Mutations in a minibinder against translation factor SUI1 homolog 2

The target is translation factor SUI1 homolog 2 from Pentapetalae.

Target sequence: MSELDTQAPDPFDPFPEAYAEDSKEYVHIRVQQRNGRKSLTTVQGLKKEFSYNKILKDLKKEFCCNGTVVQHPELGMVIQLQGDQRKNVSTFLIQAGIVKKENIKIHGF

Starting binder sequence: QSAADRRTIERMYDLQDYYDDQFERDTRGLSREARRRARERINRRLDRRLARIAAENFKDGDIMIALLQ

Modelled complex:
């Protein structure tokens, strides 16, 4: 945890978000092809206060797919889904209010 | 990650694909609701088998890096 970000916003400061300009705040949705196997979709960067297992359960049910939550030592918790679920996941996260559309980056192909 | 670990991870991905293929074969022509219920059953079976493989081959947490490669 970086204590350098503890400069609390002044209640009269009209631009508090400027102090986080370099932070990576995007949710990254990626697809990958595994050695001639079926595709995987990964979701990286969801805020830690969200229940990843609940989100995963809802995604698997809604899109009728397999999936798991994995922990990456550098990326943190990542949701993996079977198949190319990029569109499905982005739509779900936006509609559920979990992530804003402008804060999602979709990678792949 | 050892070569044995990578082979185990590939086996786990192969298992996921195997159950996905079974799902598609077994649910062709079923209603949306019936397919959803079948996926839930297959996912429970798959999750149990993956957990067993992981417990036999990894310490908790070690499989996470390889699943992202």
């Amino acid at each position: 945890m970086s204590e350098l970000d503890t400069q609390a916003p002044d209640p009269f400061d009209p631009f508090p978000e400027a102090y986080a300009e370099d932070s990576k705040e995007y949710v990254h949705i990626r697809v990958q092809q595994r050695n001639g196997r079926k595709s995987l979709t990964t979701v990286q960067g969801l805020k830690k206060e969200f229940s990843y297992n609940k989100i995963l359960k809802d995604l698997k049910k809604e899109f009728c797919c397999n999936g798991t939550v994995v922990q990456h030592p550098e990326l943190g918790m990542v949701i993996q889904l079977q198949g190319d679920q990029r569109k499905n996941v982005s739509t779900f996260l936006i509609q559920a209010g979990i992530v804003k559309k402008e804060n999602i980056k979709i990678h792949g192909f | 990650q050892s070569a044995a670990d990578r082979r185990t991870i590939e086996r786990m991905y192969d298992l996921q694909d195997y159950y996905d293929d079974q799902f598609e074969r077994d649910t062709r022509g079923l209603s949306r609701e019936a397919r959803r219920r079948a996926r839930e059953r297959i996912n429970r079976r798959l999750d149990r088998r993956l957990a067993r493989i992981a417990a036999e081959n990894f310490k908790d947490g070690d499989i996470m890096i390889a699943l992202l490669q």

All structures, and all gains, losses and neutral effects described here, are computed rather than measured.

1. The first trial applies Q16S/D20Q to helix 1 of the starting binder, the initial baseline. Q16 grazes target L40, N66 and Q82, while D20 forms a salt bridge with target K38. The variant is a far poorer predicted binder. It has no reliable placement, perhaps because glutamine cannot replace the charge pairing and serine has little reach.

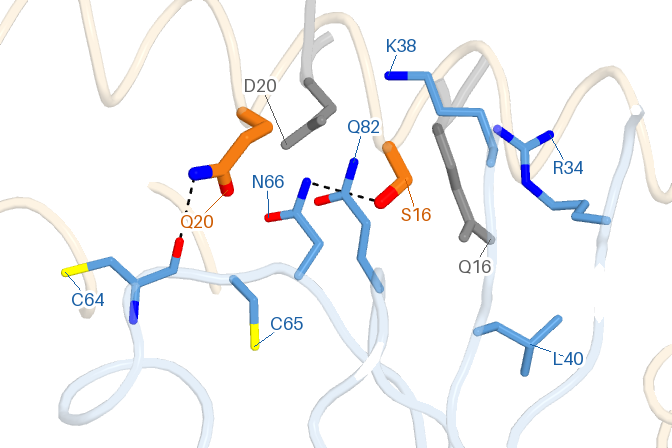
D20Q and Q16S near target K38, N66 and Q82, with old side chains gray, new ones orange and target residues blue. These views use one predicted model apiece and draw its polar contacts as dashes; some don't hold up in repeat predictions, and the text doesn't count them.

2. D20G/L68F alters the same aspartate and a leucine in the terminal loop that rests against target V78. The pair is predicted to be severely damaging. The binding geometry becomes uncertain: glycine removes the bridging carboxylate and may loosen the helix, though the bulkier phenylalanine could also contribute.

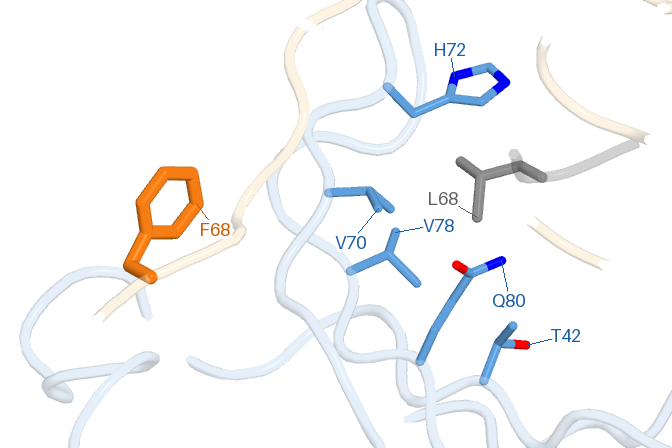
L68F, overlaid on the baseline pose, near target V70, H72 and V78.

3. D21T/D47E changes aspartates that form salt bridges with target K38 and, from helix 2, with target K60. The variant is less likely to bind, by the model, and lacks a dependable pose. Threonine gives up a charge, while glutamate keeps one but may hold it too far out.

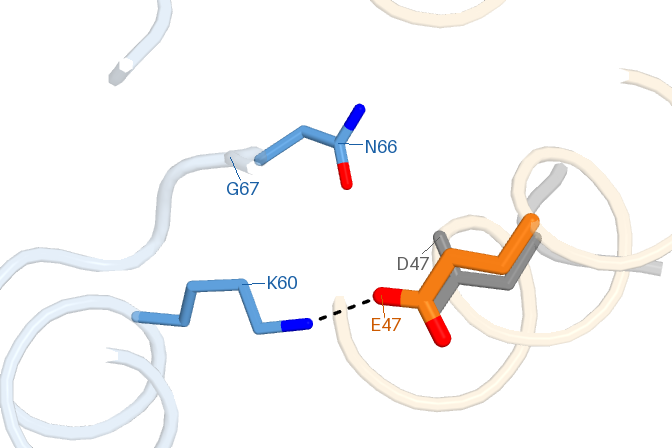
D47E beside target K60, N66 and G67.

4. Y13R/Q16V replaces the lightly engaged Q16 and a tyrosine that lies against target R34 and L40 and hydrogen-bonds to target Q80. The combination is computed to be strongly unfavorable. No arrangement is convincing, possibly because arginine faces a like charge or because valine's side chain cannot hydrogen-bond.

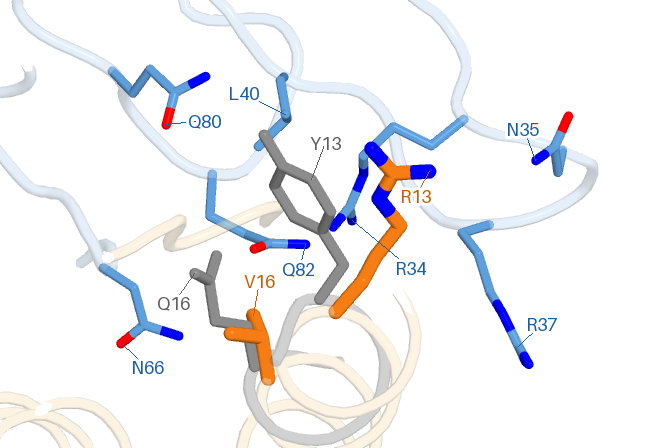
Y13R and Q16V, overlaid on the baseline pose, near target R34, L40 and Q80.

5. N43S/A54G acts on helix 2, where N43 contacts target N66 and hydrogen-bonds to the backbone of target C65, and A54 has no lasting contact. The result is a poorer predicted binder with an unresolved pose. Serine may fall short of that backbone, and glycine may weaken the helix.

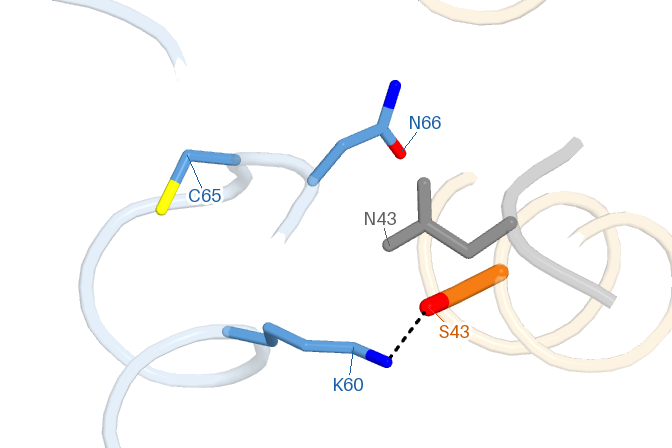
N43S beside target K60, C65 and N66.

6. Y13R/M64W pairs the arginine mutation with a change to a loop methionine that brushes target V70, Q71 and H72. This variant is far more likely to bind, by the model, and becomes the baseline. R13 keeps the tyrosine's contacts despite the like charge of target R34, and W64 settles against target T68, V69 and V70. The pose shifts: binder E10 gains a salt bridge with target R34, and binder Q16 hydrogen-bonds to target N66. Neither mutation is isolated, but the contrast with trial 4 suggests that arginine is acceptable when Q16 is kept, W64 is added, or both.

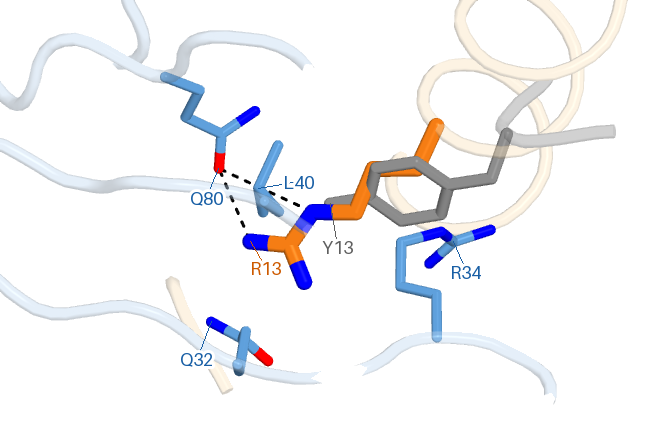
Y13R among target Q32, R34, L40 and Q80.

7. D20F/N43S replaces D20, which now touches target Q82 as well as pairing with K38, and N43, still bonded to the target C65 backbone. The effect is computed to be highly unfavorable. The binder finds no clear position, plausibly because a ring cannot supply the lost charge and serine shortens a polar anchor.

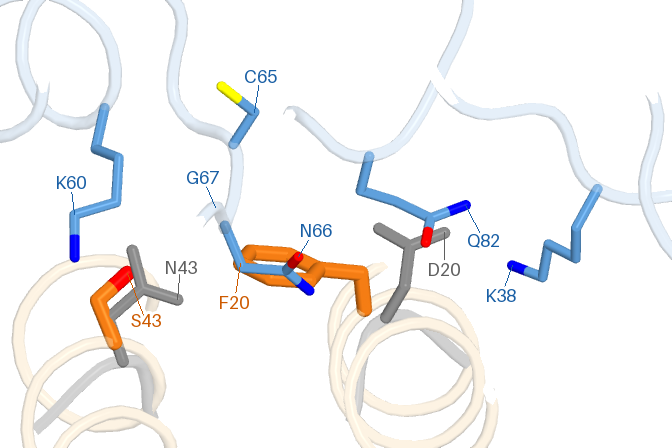
D20F and N43S, overlaid on the baseline pose, near target K38, C65, N66 and Q82.

8. D21E/F23Y modifies helix 1, where D21 forms salt bridges with target R37 and K38, and F23 skims target C64. These conservative mutations are predicted to be very damaging. Y23 sits against target C64, but E21 holds no lasting contact. In the shifted pose, binder D14 picks up target R37 and binder W64 trades target T68 for Q71, while binder R36 loses its hydrogen bond to the target K61 backbone. Side-chain length may matter at position 21 as well as charge.

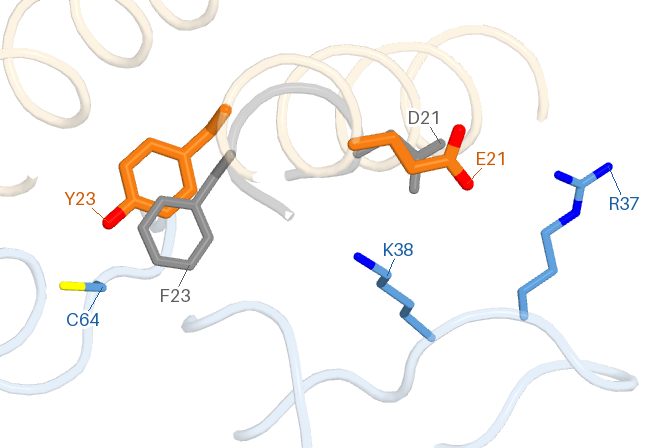
D21E and F23Y with target R37, K38 and C64.

9. M12A/W64L shrinks a helix 1 methionine with no persistent target contact and the tryptophan lying along target T68 to V70. The variant is a better predicted binder, and both mutations enter the baseline. A12 only grazes target T68, and L64 is in light contact with target V69 and V70. However, binder R13, Q16 and A66 gain packing against target Q80, G67 and V69, respectively. Smaller side chains may let their neighbors seat more closely.

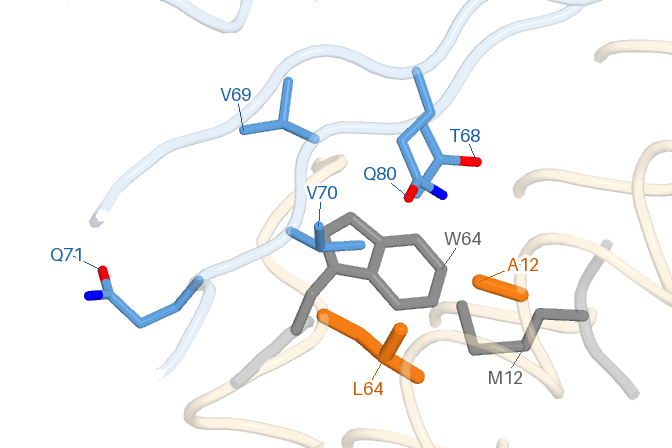
W64L and M12A near target T68, V69 and V70.

10. R13Q/D20H removes the arginine spanning target R34, L40 and Q80, along with the aspartate paired with target K38. By the model, binding is much less likely, and no pose is trustworthy. Glutamine has less reach than arginine, and histidine offers the lysine no negative charge; either could be responsible.

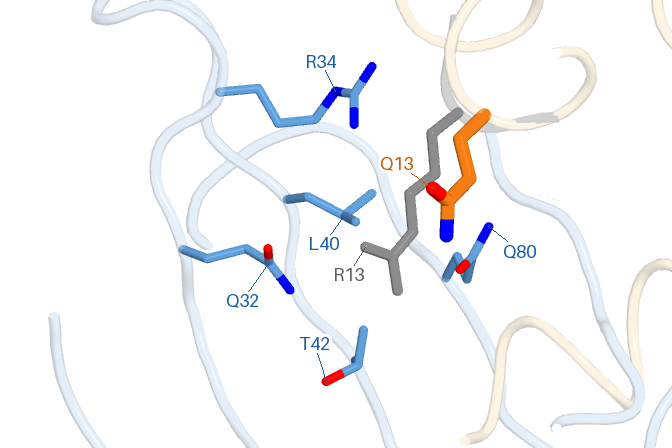
R13Q, overlaid on the baseline pose, near target R34, L40 and Q80.

11. E10R/L64A changes the glutamate bridged to target R34 and the leucine lightly touching target V69 and V70. A much poorer predicted binder results, without a settled orientation. The charge reversal probably turns attraction into repulsion, and alanine may leave too little nonpolar surface in the loop.

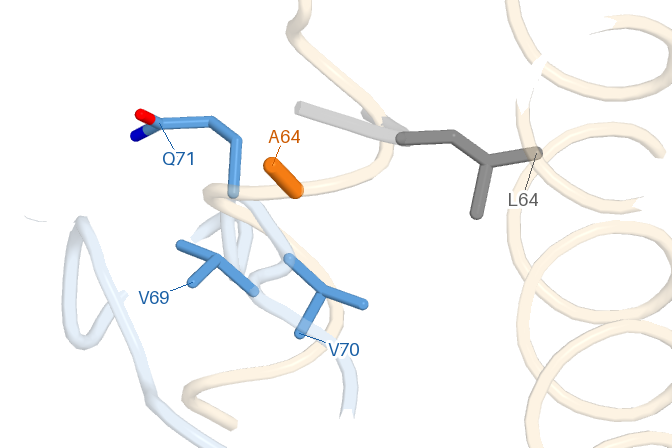
L64A, overlaid on the baseline pose, beside target V69, V70 and Q71.

12. R36Q/I65S replaces a helix 2 arginine hydrogen-bonded to the target K61 backbone and a loop isoleucine that brushes target V69 and Q71. The pair is predicted to be tolerated, with essentially no change, and the baseline stays. Q36 retains faint contact with target K61 and C64, while S65 makes none consistently. Both original contacts therefore appear peripheral.

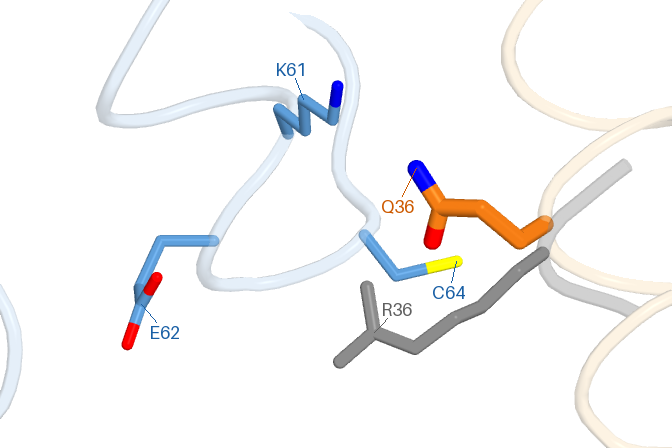
R36Q near target K61, E62 and C64.

13. R13W/D47Q alters the arginine bonded to target Q80 and the aspartate paired with target K60. This is computed to be very unfavorable, leaving the complex poorly defined. The rigid indole may not fit between target R34 and L40, and the neutral amide forfeits a salt bridge.

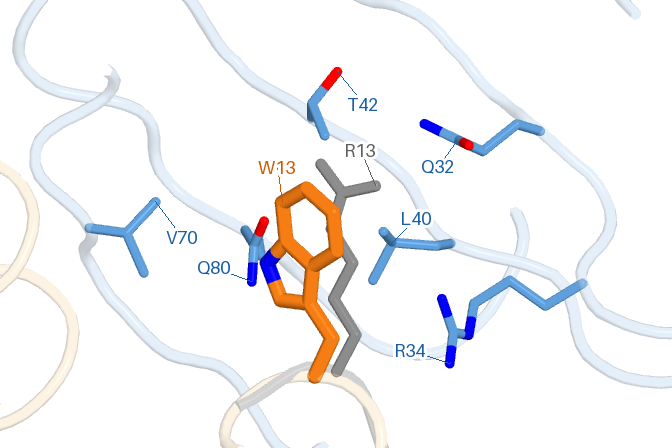
R13W, overlaid on the baseline pose, near target R34, L40 and Q80.

14. Q16S/R39L changes Q16, which now hydrogen-bonds to target N66, T68 and Q80, and helix 2 residue R39, which lies along target C64 and C65 and bonds to the C64 backbone. The variant is far less likely to bind, by the model. It cannot be placed reliably, perhaps because serine is too short for the glutamine's network and leucine's side chain cannot donate a hydrogen bond.

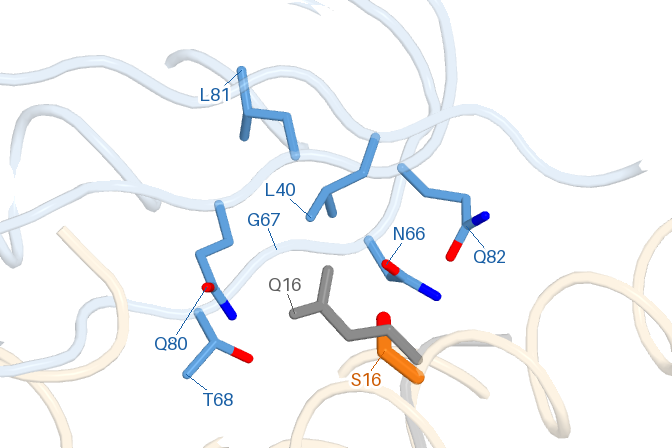
Q16S, overlaid on the baseline pose, near target N66, T68 and Q80.

15. Q16I/R37L mutates the same glutamine and a helix 2 arginine with no regular target contact. The mutations are predicted to be highly damaging, and the pose is indeterminate. Placing a branched hydrocarbon among polar partners at position 16 is the likelier cause, although R37L could affect the binder's own fold.

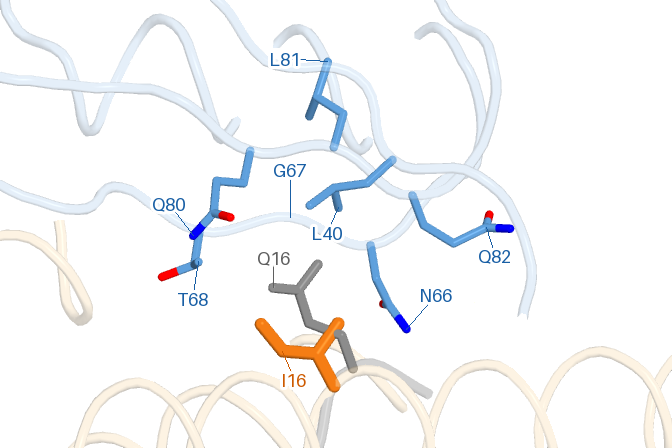
Q16I among target N66, G67, T68 and Q80.

16. R13Y/Q16V restores the starting tyrosine and introduces valine, replacing residues that both hydrogen-bond to target Q80. The design is a far poorer predicted binder, with no credible docking. Valine at position 16 has now fared badly beside both arginine and tyrosine, which points toward a need for the glutamine.

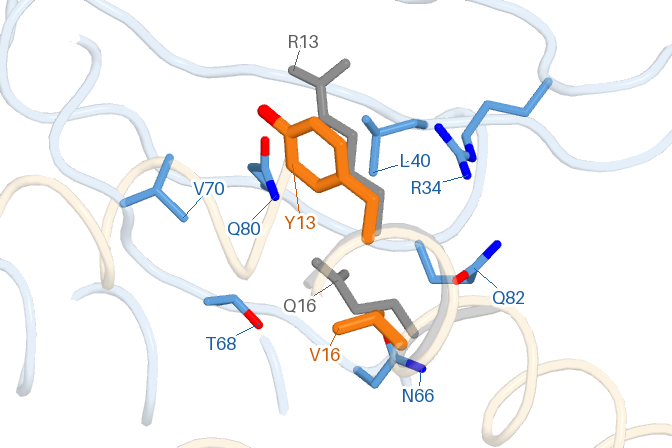
R13Y and Q16V, overlaid on the baseline pose, near target R34, N66 and Q80.

17. Q16R/N43Y enlarges residues that both contact target N66, one from each helix. The pair is computed to be strongly unfavorable and yields no definite pose. Both new side chains can hydrogen-bond, but they may be too large for sites that accommodate compact amides.

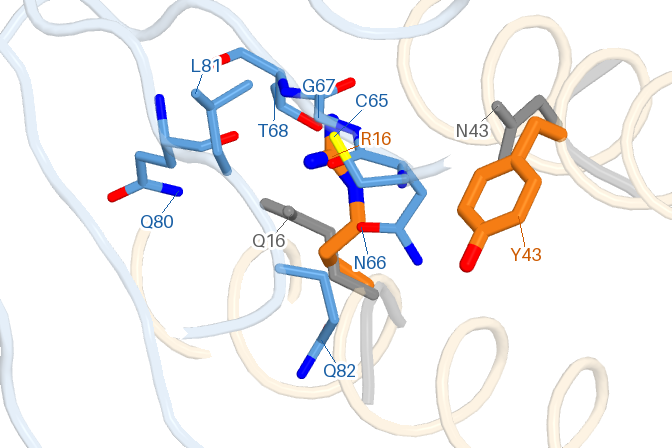
Q16R and N43Y, overlaid on the baseline pose, near target C65, N66 and Q80.

18. R13Y/R36T replaces the arginines that bond to target Q80 and to the target K61 backbone. Binding is much less likely, by the model, and the placement is uncertain. Trial 12 suggests that R36 is dispensable, so tyrosine may suit the current pose less well than the starting one. Alternatively, β-branched threonine may disturb helix 2.

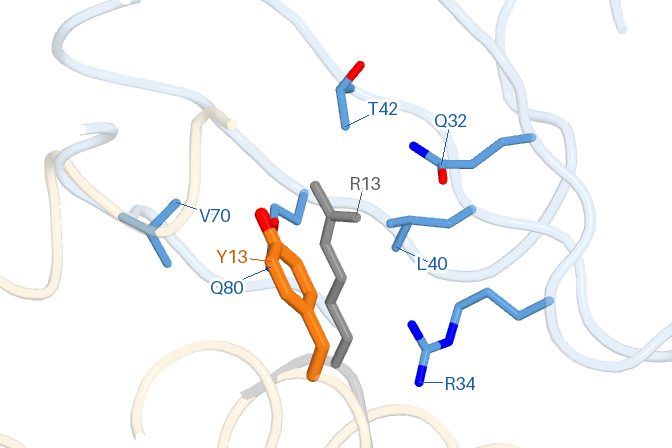
R13Y, overlaid on the baseline pose, near target Q32, R34, L40 and Q80.

The best design is that of trial 9, which differs from the start by M12A/Y13R/M64L. It is a far better predicted binder than the start, with a confidently modelled interface.

Final binder sequence: QSAADRRTIERARDLQDYYDDQFERDTRGLSREARRRARERINRRLDRRLARIAAENFKDGDILIALLQ

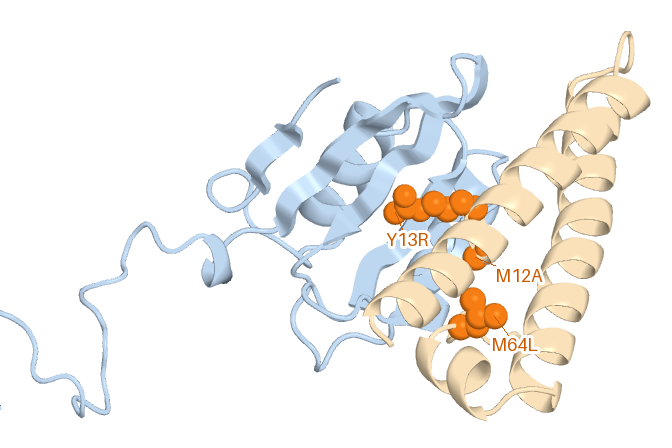
The final complex, with the target pale blue, the binder pale orange and side chains that differ from the start as orange spheres.

The predictions favor a largely polar interface, though paired mutations leave individual contributions inferred. On helix 1, acidic E10, D14 and D17 meet target R34, D17 and D20 meet target K38, and D21 bridges target R37 and K38. Binder Q16 supplies an amide to target N66, T68 and Q80, and the long, flexible R13 reaches across target R34 and L40 to Q80. On helix 2, R39 and N43 bond to the backbone of target C64 and C65, and D47 pairs with target K60.

Nonpolar side chains complete the modelled fit: binder I9, F23, L46 and L50 rest against target V70, C64, N66 and T68, respectively, and binder A66 forms a backbone hydrogen bond with target V69. Alanine at binder position 12 together with leucine at 64 is favored, while positions 36 and 65 allow some change. The predictions argue against removing or reversing the acidic charges, lengthening D21 or D47, replacing Q16 or N43, and returning an aromatic ring to position 13.